Interviewer: A phenylalanine on a target helix has several binder side chains gathered around it. The target is a SWIM zinc finger family protein from Thomasclavelia spiroformis, possibly just one domain.

Target sequence: MHWENMFREIILNRGYEYYVYDAVILENVTKNFIEAIVSVNKEYEVAIILEHDEIVDMHCLCPYAKKGYNCKHMAVVLYKWKELNQSAYEISNEDHLIDQEDAELSNMIKNTSYDRIYNFLYDNLKNDSKLLTKFKEYINKQNNDINKYKKEINQIVKSYLGRNQFISYYQANDSIYDGKLYISRCCNDDR

Starting minibinder, 63 residues: SMTLVERFHITWEPIERQVALLFKKNGVSKEERPILWKYLDELKEEILKKVIKAQKKIEAAQQ

Folding the sequences together gives this model.
Amino acid sequence: MHWENMFREIILNRGYEYYVYDAVILENVTKNFIEAIVSVNKEYEVAIILEHDEIVDMHCLCPYAKKGYNCKHMAVVLYKWKELNQSAYEISNEDHLIDQEDAELSNMIKNTSYDRIYNFLYDNLKNDSKLLTKFKEYINKQNNDINKYKKEINQIVKSYLGRNQFISYYQANDSIYDGKLYISRCCNDDR
Amino acid sequence: SMTLVERFHITWEPIERQVALLFKKNGVSKEERPILWKYLDELKEEILKKVIKAQKKIEAAQQ
Repeated sequence: MHWENMFREIILNRGYEYYVYDAVILENVTKNFIEAIVSVNKEYEVAIILEHDEIVDMHCLCPYAKKGYNCKHMAVVLYKWKELNQSAYEISNEDHLIDQEDAELSNMIKNTSYDRIYNFLYDNLKNDSKLLTKFKEYINKQNNDINKYKKEINQIVKSYLGRNQFISYYQANDSIYDGKLYISRCCNDDR
Repeated sequence: SMTLVERFHITWEPIERQVALLFKKNGVSKEERPILWKYLDELKEEILKKVIKAQKKIEAAQQ
């Protein structure tokens, strides 16, 4: 399960801080739901509904969650729940060895300056045509995927702005002004 | 009553949730997500500038 994908990164970071502070108590954990209390200044009850190891719904009464967002309190609960599941998983010695090697590689890269990484990469790409081809394929795939997702994001934005009479601020184009929505005329900014 | 800027922020809240769901549905990578969130945030800021201008015009017209 990749529940982290349900949250913006800033919310995950804020939730992780609460988790490290030990601001969560899991009251009931079953295969179908998680009930918890998250408290630093105020107590918030959090409920997470599961079906077939997938999150179906999440509830919190904080102002951010009342607006329909996945809040940091939900993230805190899921961090704590993940800790309990990972304790059961850490029995595998083979997985530990692989994780250690990956962590060492990651730290080595993180501790290397940009300039050193650039020079190493450039020299190796210049002198190894197979590696250069692989790198070009990697970059091209990422760029194509990014552009595809930007288009889908644009469609989501257009849909919600249209429903709430904000579409003129997105589509600001002098050539489409004539014959337009009259209730948005004062908000039409053609530049 | 609710200002135009306040309505915009309320309208924007579900957009972010739908984008998060888009990332889950398509398995968007850890490397791609920050780039796409930045894109969405930049788009929001550009639209918000126009909404703020419109609100100022409305307030000026009401004097």

How does the binder sit?

Designer: Its two helices lie along a helical stretch of the target, from Ile146 to that phenylalanine, Phe166, and on to Tyr170. All structures and outcomes here are computed predictions, untested by experiment.

Interviewer: Replacements are always in the binder. The first trial makes P14W and A54M, where proline touches the target's Tyr160 and alanine its Tyr169. What happens?

Designer: The rank is about the same, so neither stays. The binder shifts, with tryptophan still on Tyr160 and methionine now on the target's Ile167. The added bulk brings no evident gain.

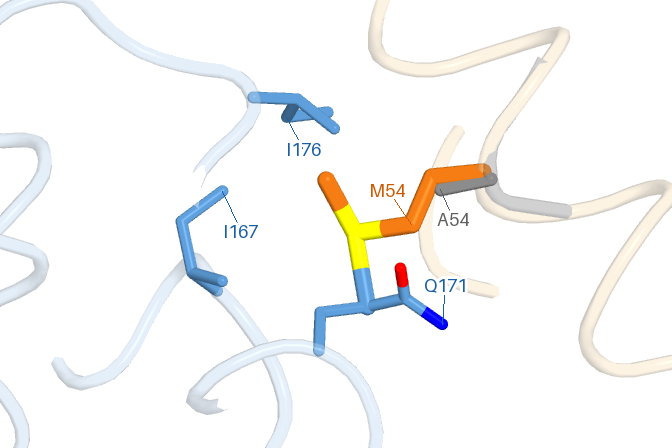
A54M near target Ile167, Gln171 and Ile176, with the old side chain gray, the new one orange and the target's residues blue. The close-ups each come from a single predicted structure, whose polar contacts are dashed; some don't hold up in repeat predictions, and the text doesn't count them.

Interviewer: What about W12R, E13L and Y39S? Trp12 rests on the target's Val157 and Leu161, and Glu13 has no steady partner. Tyr39 lies against its Lys150 and Ile153 and hydrogen-bonds to Asn154.

Designer: That ranks far lower, and the model cannot place the binder with confidence. Removing both aromatic rings probably strips away important nonpolar contact.

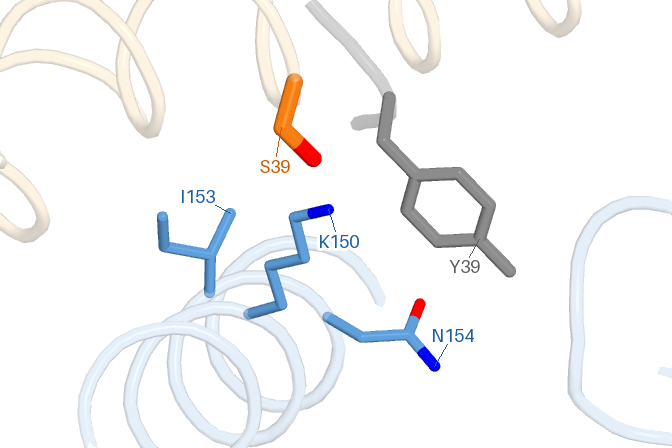
Y39S, with target Lys150, Ile153 and Asn154.

Interviewer: Take T11M and W37Y. Thr11 touches the target's Asn164 and Phe166, while Trp37 has no stable contact.

Designer: The predicted effect is neutral, and the starting design stays. In a shifted pose, methionine also reaches the target's Tyr160 and Leu161, and tyrosine meets its Leu61 and Lys66. The binder's Trp12 leaves Leu161, perhaps offsetting those gains.

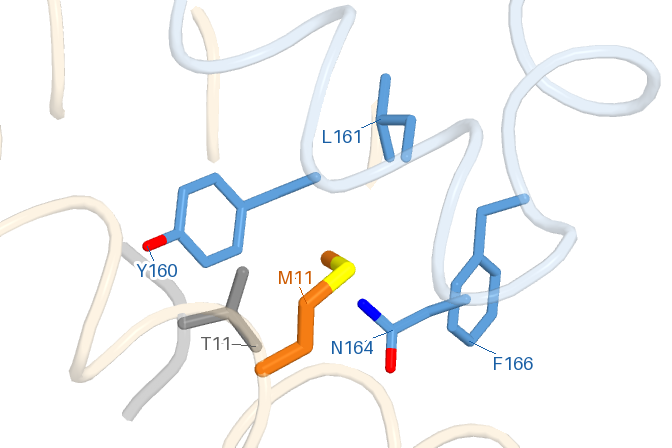
T11M, with target Tyr160, Leu161, Asn164 and Phe166.

Interviewer: And L4F, E32Y and Y39R? Leu4 touches the target's Phe166, Glu32 touches its Ile146 near the like-charged Asp145, and Tyr39 sits as before.

Designer: It scores below the starting design. Both new rings find extra contacts, but the binder moves, and arginine gives up tyrosine's partners to sit near the target's Arg191. That loss and the repulsion may outweigh the gains.

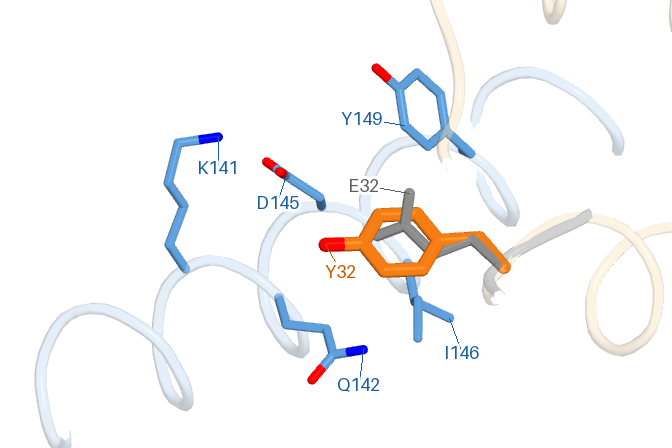
E32Y, with target Gln142, Asp145, Ile146 and Tyr149.

Interviewer: What do A20Y and P34A do? Neither old residue touches the target consistently.

Designer: Together they rank higher, giving the best design so far. The pose shifts, and Tyr20 settles against the target's Glu45, His59, Cys60 and Leu61, while Ala34 only grazes it. The binder's Glu16 and Arg17 form salt bridges with the target's Lys66 and Glu45. Engaging this second surface of strand and loop is the likely benefit, though losing proline may also steady the second helix.

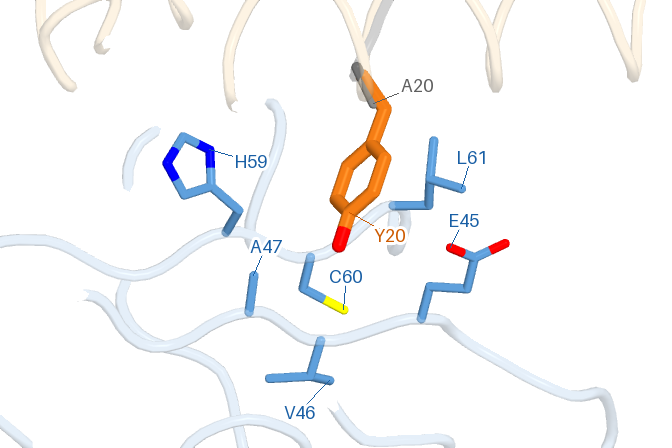
A20Y, with target Glu45, His59, Cys60 and Leu61.

Interviewer: On that design come E16Y and L36I. Glu16 pairs with the target's Lys66, and Leu36 touches its Ile146, Tyr149, Lys150 and Ile153.

Designer: The predicted effect is negative. Tyr16 trades the salt bridge for the target's His59, and isoleucine loses Lys150. The binder's Tyr20 leaves His59, Cys60 and Leu61, so the new ring may be competing with it.

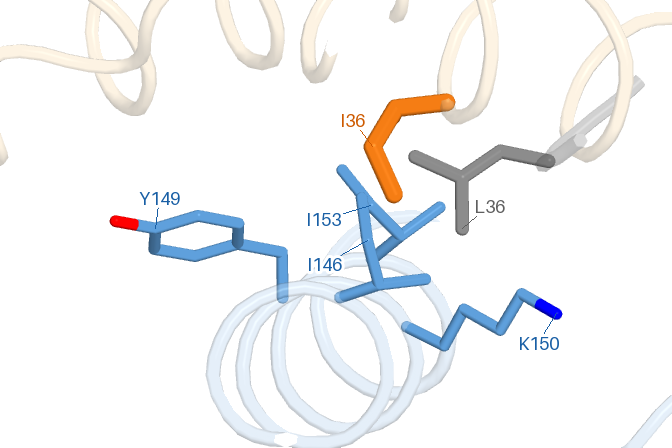
L36I, with target Ile146, Tyr149, Lys150 and Ile153.

Interviewer: Consider F8D, F23I and Y39T. Phe8 contacts the target's Phe166, Phe23 its Ile153, and Tyr39 its Lys150, Ile153 and Asn154.

Designer: The result scores far below the best design so far. Aspartate finds no partner, isoleucine merely brushes the target's His59, and threonine keeps only Lys150. The binder shifts, probably because smaller side chains cannot cover the nonpolar surface as the rings do.

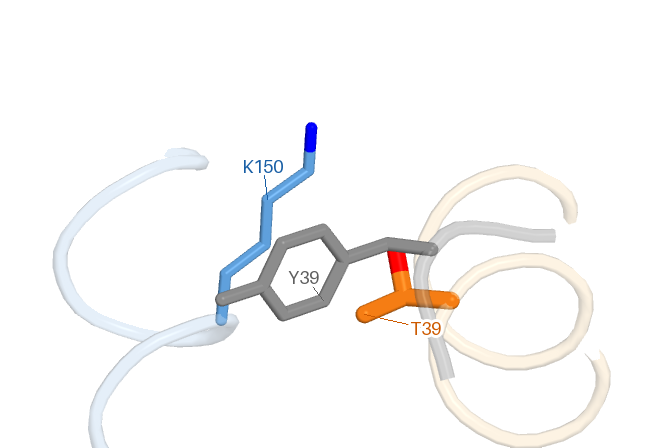
Y39T, with target Lys150.

Interviewer: Now T11M and W37Y return, with K30Q. Thr11 touches the target's Asn164 and Phe166, and Trp37 now touches its Leu61 and Lys66. Lys30 meets its Gly68 and hydrogen-bonds to Asn70.

Designer: This ranks higher, and all three carry forward. Met11 adds the target's Tyr160 and Leu161, and Tyr37 keeps tryptophan's partners. Gln30 retains lysine's contacts and adds a hydrogen bond to Gly68's backbone, while the binder's Asp41 pairs with Lys66. Glutamine's amide may suit that loop, but the other two were neutral on a different background, so it cannot take sole credit.

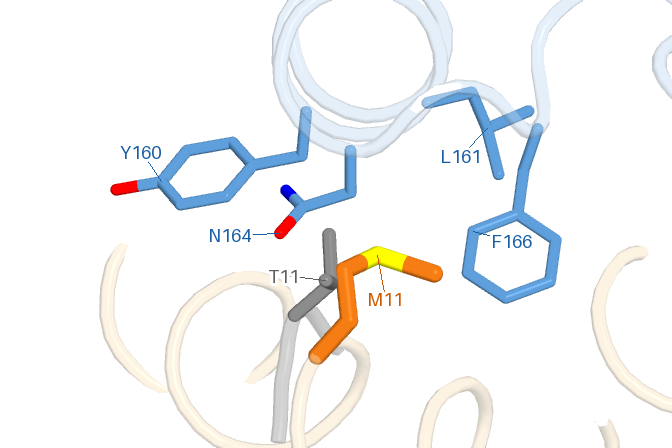
T11M, with target Tyr160, Leu161, Asn164 and Phe166.

Interviewer: What follows from E16R and Q30T? Glu16 has its salt bridge to the target's Lys66, and Gln30 bonds to its Gly68 and Asn70.

Designer: The design ranks lower. The pose moves, and neither new residue holds a contact. Arginine presumably repels Lys66, and threonine may be too short to reach the loop.

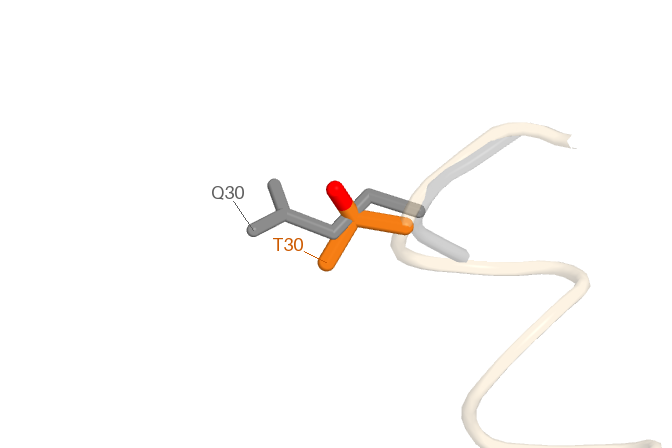
Q30T, with no target residue close enough to draw.

Interviewer: How about E32L and Y39W? Glu32 still touches the target's Ile146 near Asp145, and Tyr39 lies on its Lys150 and Ile153, bonded to Asn154.

Designer: Here the predicted effect is negative. Leucine removes the like-charge pairing and adds the target's Tyr149. Tryptophan covers tyrosine's partners but lacks the hydrogen bond, which may matter, though the two replacements cannot be separated.

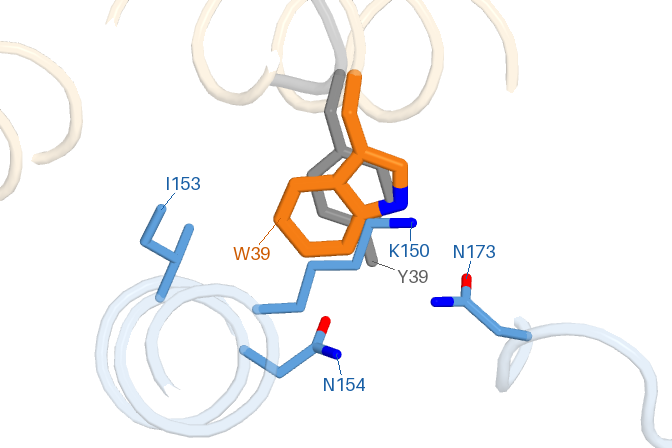
Y39W, with target Lys150, Ile153, Asn154 and Asn173.

Interviewer: Take Y20A and Y37F. Tyr20 covers the target's Glu45, His59, Cys60 and Leu61, and Tyr37 touches its Leu61 and Lys66.

Designer: That pair ranks far lower. Phenylalanine keeps both partners, but alanine retains only Leu61, and the binder's Arg17 loses its salt bridge to Glu45. The missing ring at 20 is the likelier cause.

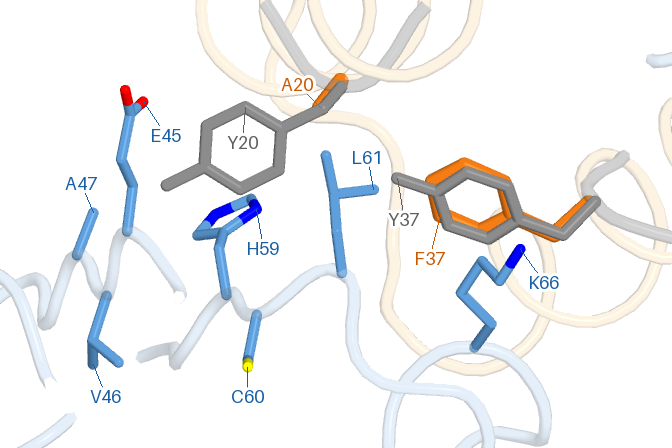
Y20A and Y37F, with target Glu45, His59, Cys60, Leu61 and Lys66.

Interviewer: And M11V, P14E and Y37W? Met11 spans the target's Tyr160, Leu161, Asn164 and Phe166. Pro14 touches its Tyr160, and Tyr37 its Leu61 and Lys66.

Designer: They score below the best design so far. Valine loses Leu161, tryptophan loses Leu61, and glutamate stays on Tyr160. The binder's Asp41 also parts from Lys66. These losses may add up, despite gains elsewhere.

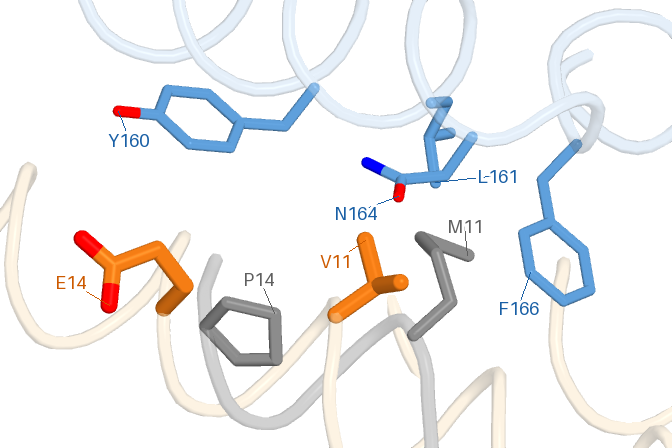
M11V and P14E, with target Tyr160, Leu161, Asn164 and Phe166.

Interviewer: What of E16D and Y20R? Glu16 pairs with the target's Lys66, and Tyr20 occupies the patch around its His59.

Designer: The predicted effect is strongly negative. The binder moves, and neither replacement keeps a steady contact. Aspartate has the same charge but may lack the reach, and flexible, charged arginine seems a poor substitute for a flat ring.

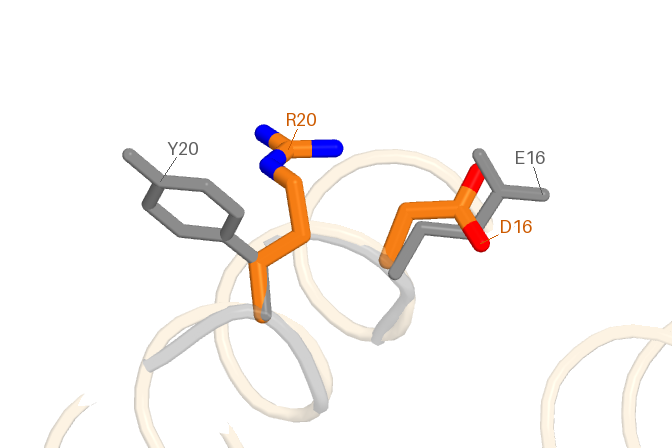
Y20R and E16D, with no target residue close enough to draw.

Interviewer: Another trial combines M2I, Q30F and L40A. Met2 has no stable contact, Gln30 bonds to the target's Gly68 and Asn70, and Leu40 just skims its Ile153 and Val157.

Designer: It ranks far lower. Ile2 remains unengaged, Ala40 grazes Ile153, and Phe30 moves to the target's Val20 as the pose changes. Losing the loop's hydrogen bonds probably hurts, and alanine might also loosen the binder's own core.

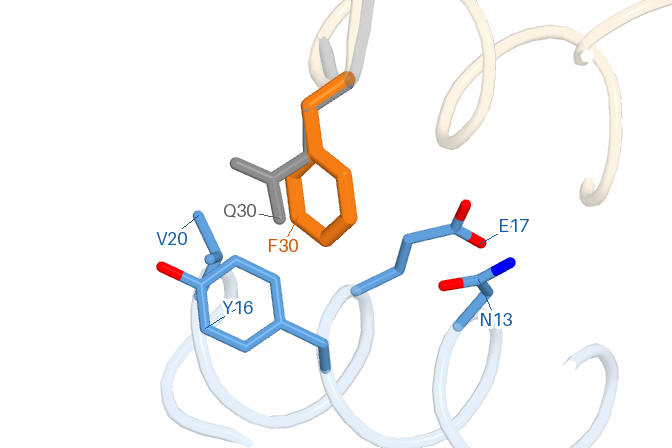
Q30F, with target Asn13, Tyr16, Glu17 and Val20.

Interviewer: Next are Q18R and K24L. Gln18 touches the target's Ile156 and Tyr160. Lys24 touches its His59 and forms a salt bridge with Glu35.

Designer: The pair scores above the best design so far and takes its place. Leucine gives up the salt bridge but nestles among the target's Phe33, Ala47, Ile49 and His59. Arginine keeps Ile156 and sits near the like-charged Arg163. Covering that largely nonpolar strand patch looks the likelier benefit, although neither replacement is tried alone.

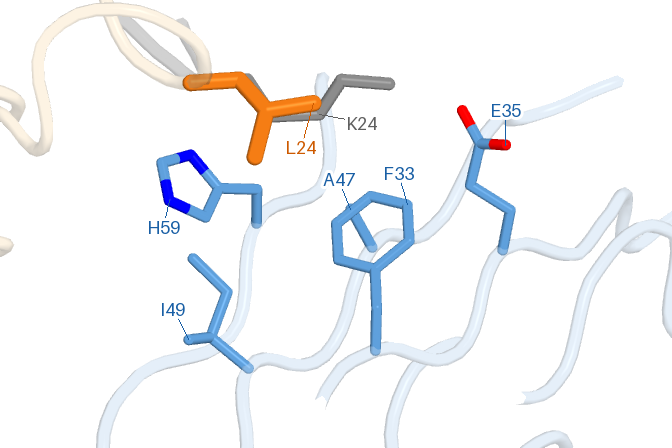
K24L, with target Phe33, Glu35, Ala47, Ile49 and His59.

Interviewer: What about R33G and Y39D? Arg33 pairs with the target's Asp57 and hydrogen-bonds to its His59 and Met58 backbone. Tyr39 holds its usual place on the target's Lys150, Ile153 and Asn154.

Designer: The score falls far below the best design so far. Glycine loses that whole polar network and may weaken the helix. Aspartate forms a salt bridge with Lys150, which apparently cannot make up for the combined losses.

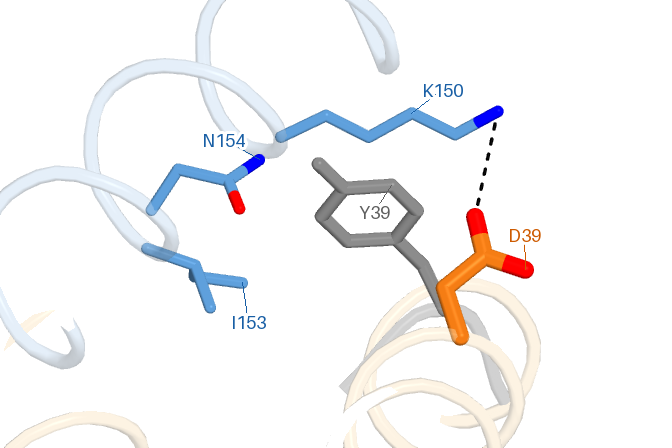
Y39D, with target Lys150, Ile153 and Asn154.

Interviewer: And P14Y with L43F? Pro14 touches the target's Tyr160, and Leu43 its Val157 and Tyr170.

Designer: The rank hardly changes, so neither is kept. Tyrosine stays on Tyr160, and phenylalanine exchanges Tyr170 for the target's Asn154. Both positions seem to tolerate a ring without profiting from it.

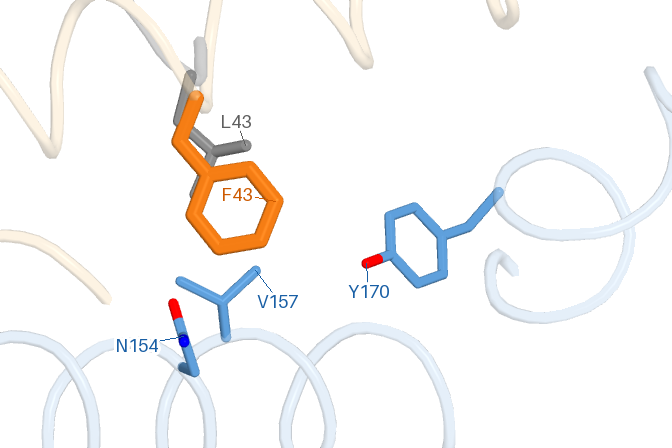
L43F, with target Asn154, Val157 and Tyr170.

Interviewer: Consider M11T, L24F and Q30K. Met11 spans the target's Tyr160, Leu161, Asn164 and Phe166. Leu24 sits among its Phe33, Ala47, Ile49 and His59, and Gln30 bonds to its Gly68 and Asn70.

Designer: The predicted effect is strongly negative. Threonine loses Tyr160 and Leu161, phenylalanine swaps Phe33 for the target's Glu35, and lysine touches Gly68 without either hydrogen bond. Fit seems to suffer at each site, so no single replacement takes the blame.

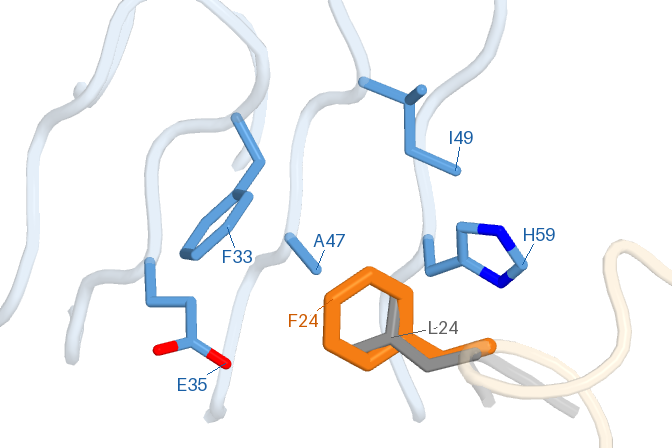
L24F, with target Phe33, Glu35, Ala47, Ile49 and His59.

Interviewer: Which design is best overall?

Designer: The one carrying T11M, Q18R, A20Y, K24L, K30Q, P34A and W37Y. It ranks far higher than the start, and its interface is predicted with confidence.

Final sequence: SMTLVERFHIMWEPIERRVYLLFLKNGVSQEERAILYKYLDELKEEILKKVIKAQKKIEAAQQ

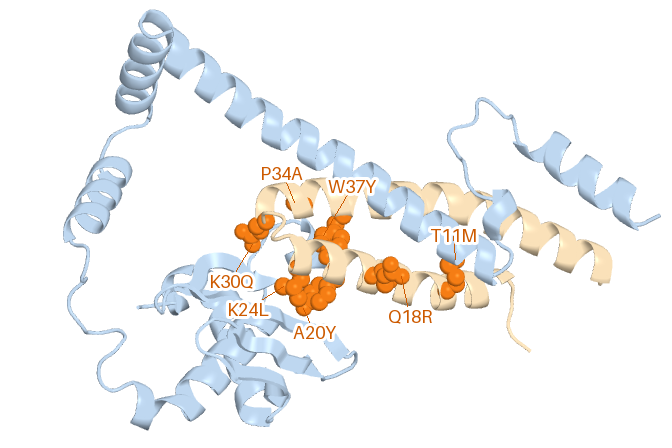
The final complex, with the target pale blue, the binder pale orange and side chains that differ from the start as orange spheres.

Interviewer: So what does this target want from a binder?

Designer: The predictions favor covering two surfaces at once. Along the target's helical stretch, they favor nonpolar side chains: the binder's Phe8 and Met11 near Phe166, Trp12 on Val157, and Phe23 and Leu36 on Ile153. The binder's Tyr39 adds both a ring and a hydrogen bond to Asn154, and every trial replacing it ranks lower, though always alongside other replacements.

On the strands and loops, they favor tyrosine at binder position 20 beside the target's His59, and leucine at 24 against its Phe33 and Ile49. Around these belong polar side chains with enough reach: the binder's Glu16 for Lys66, Gln30 for Gly68 and Asn70, and Arg33 for Asp57.

They argue against exchanging the interface rings for small or charged residues, shortening those polar side chains, or placing positive charge opposite the target's Lys66. Extra bulk at binder positions 14, 43 and 54 brings no predicted gain in the combinations tried.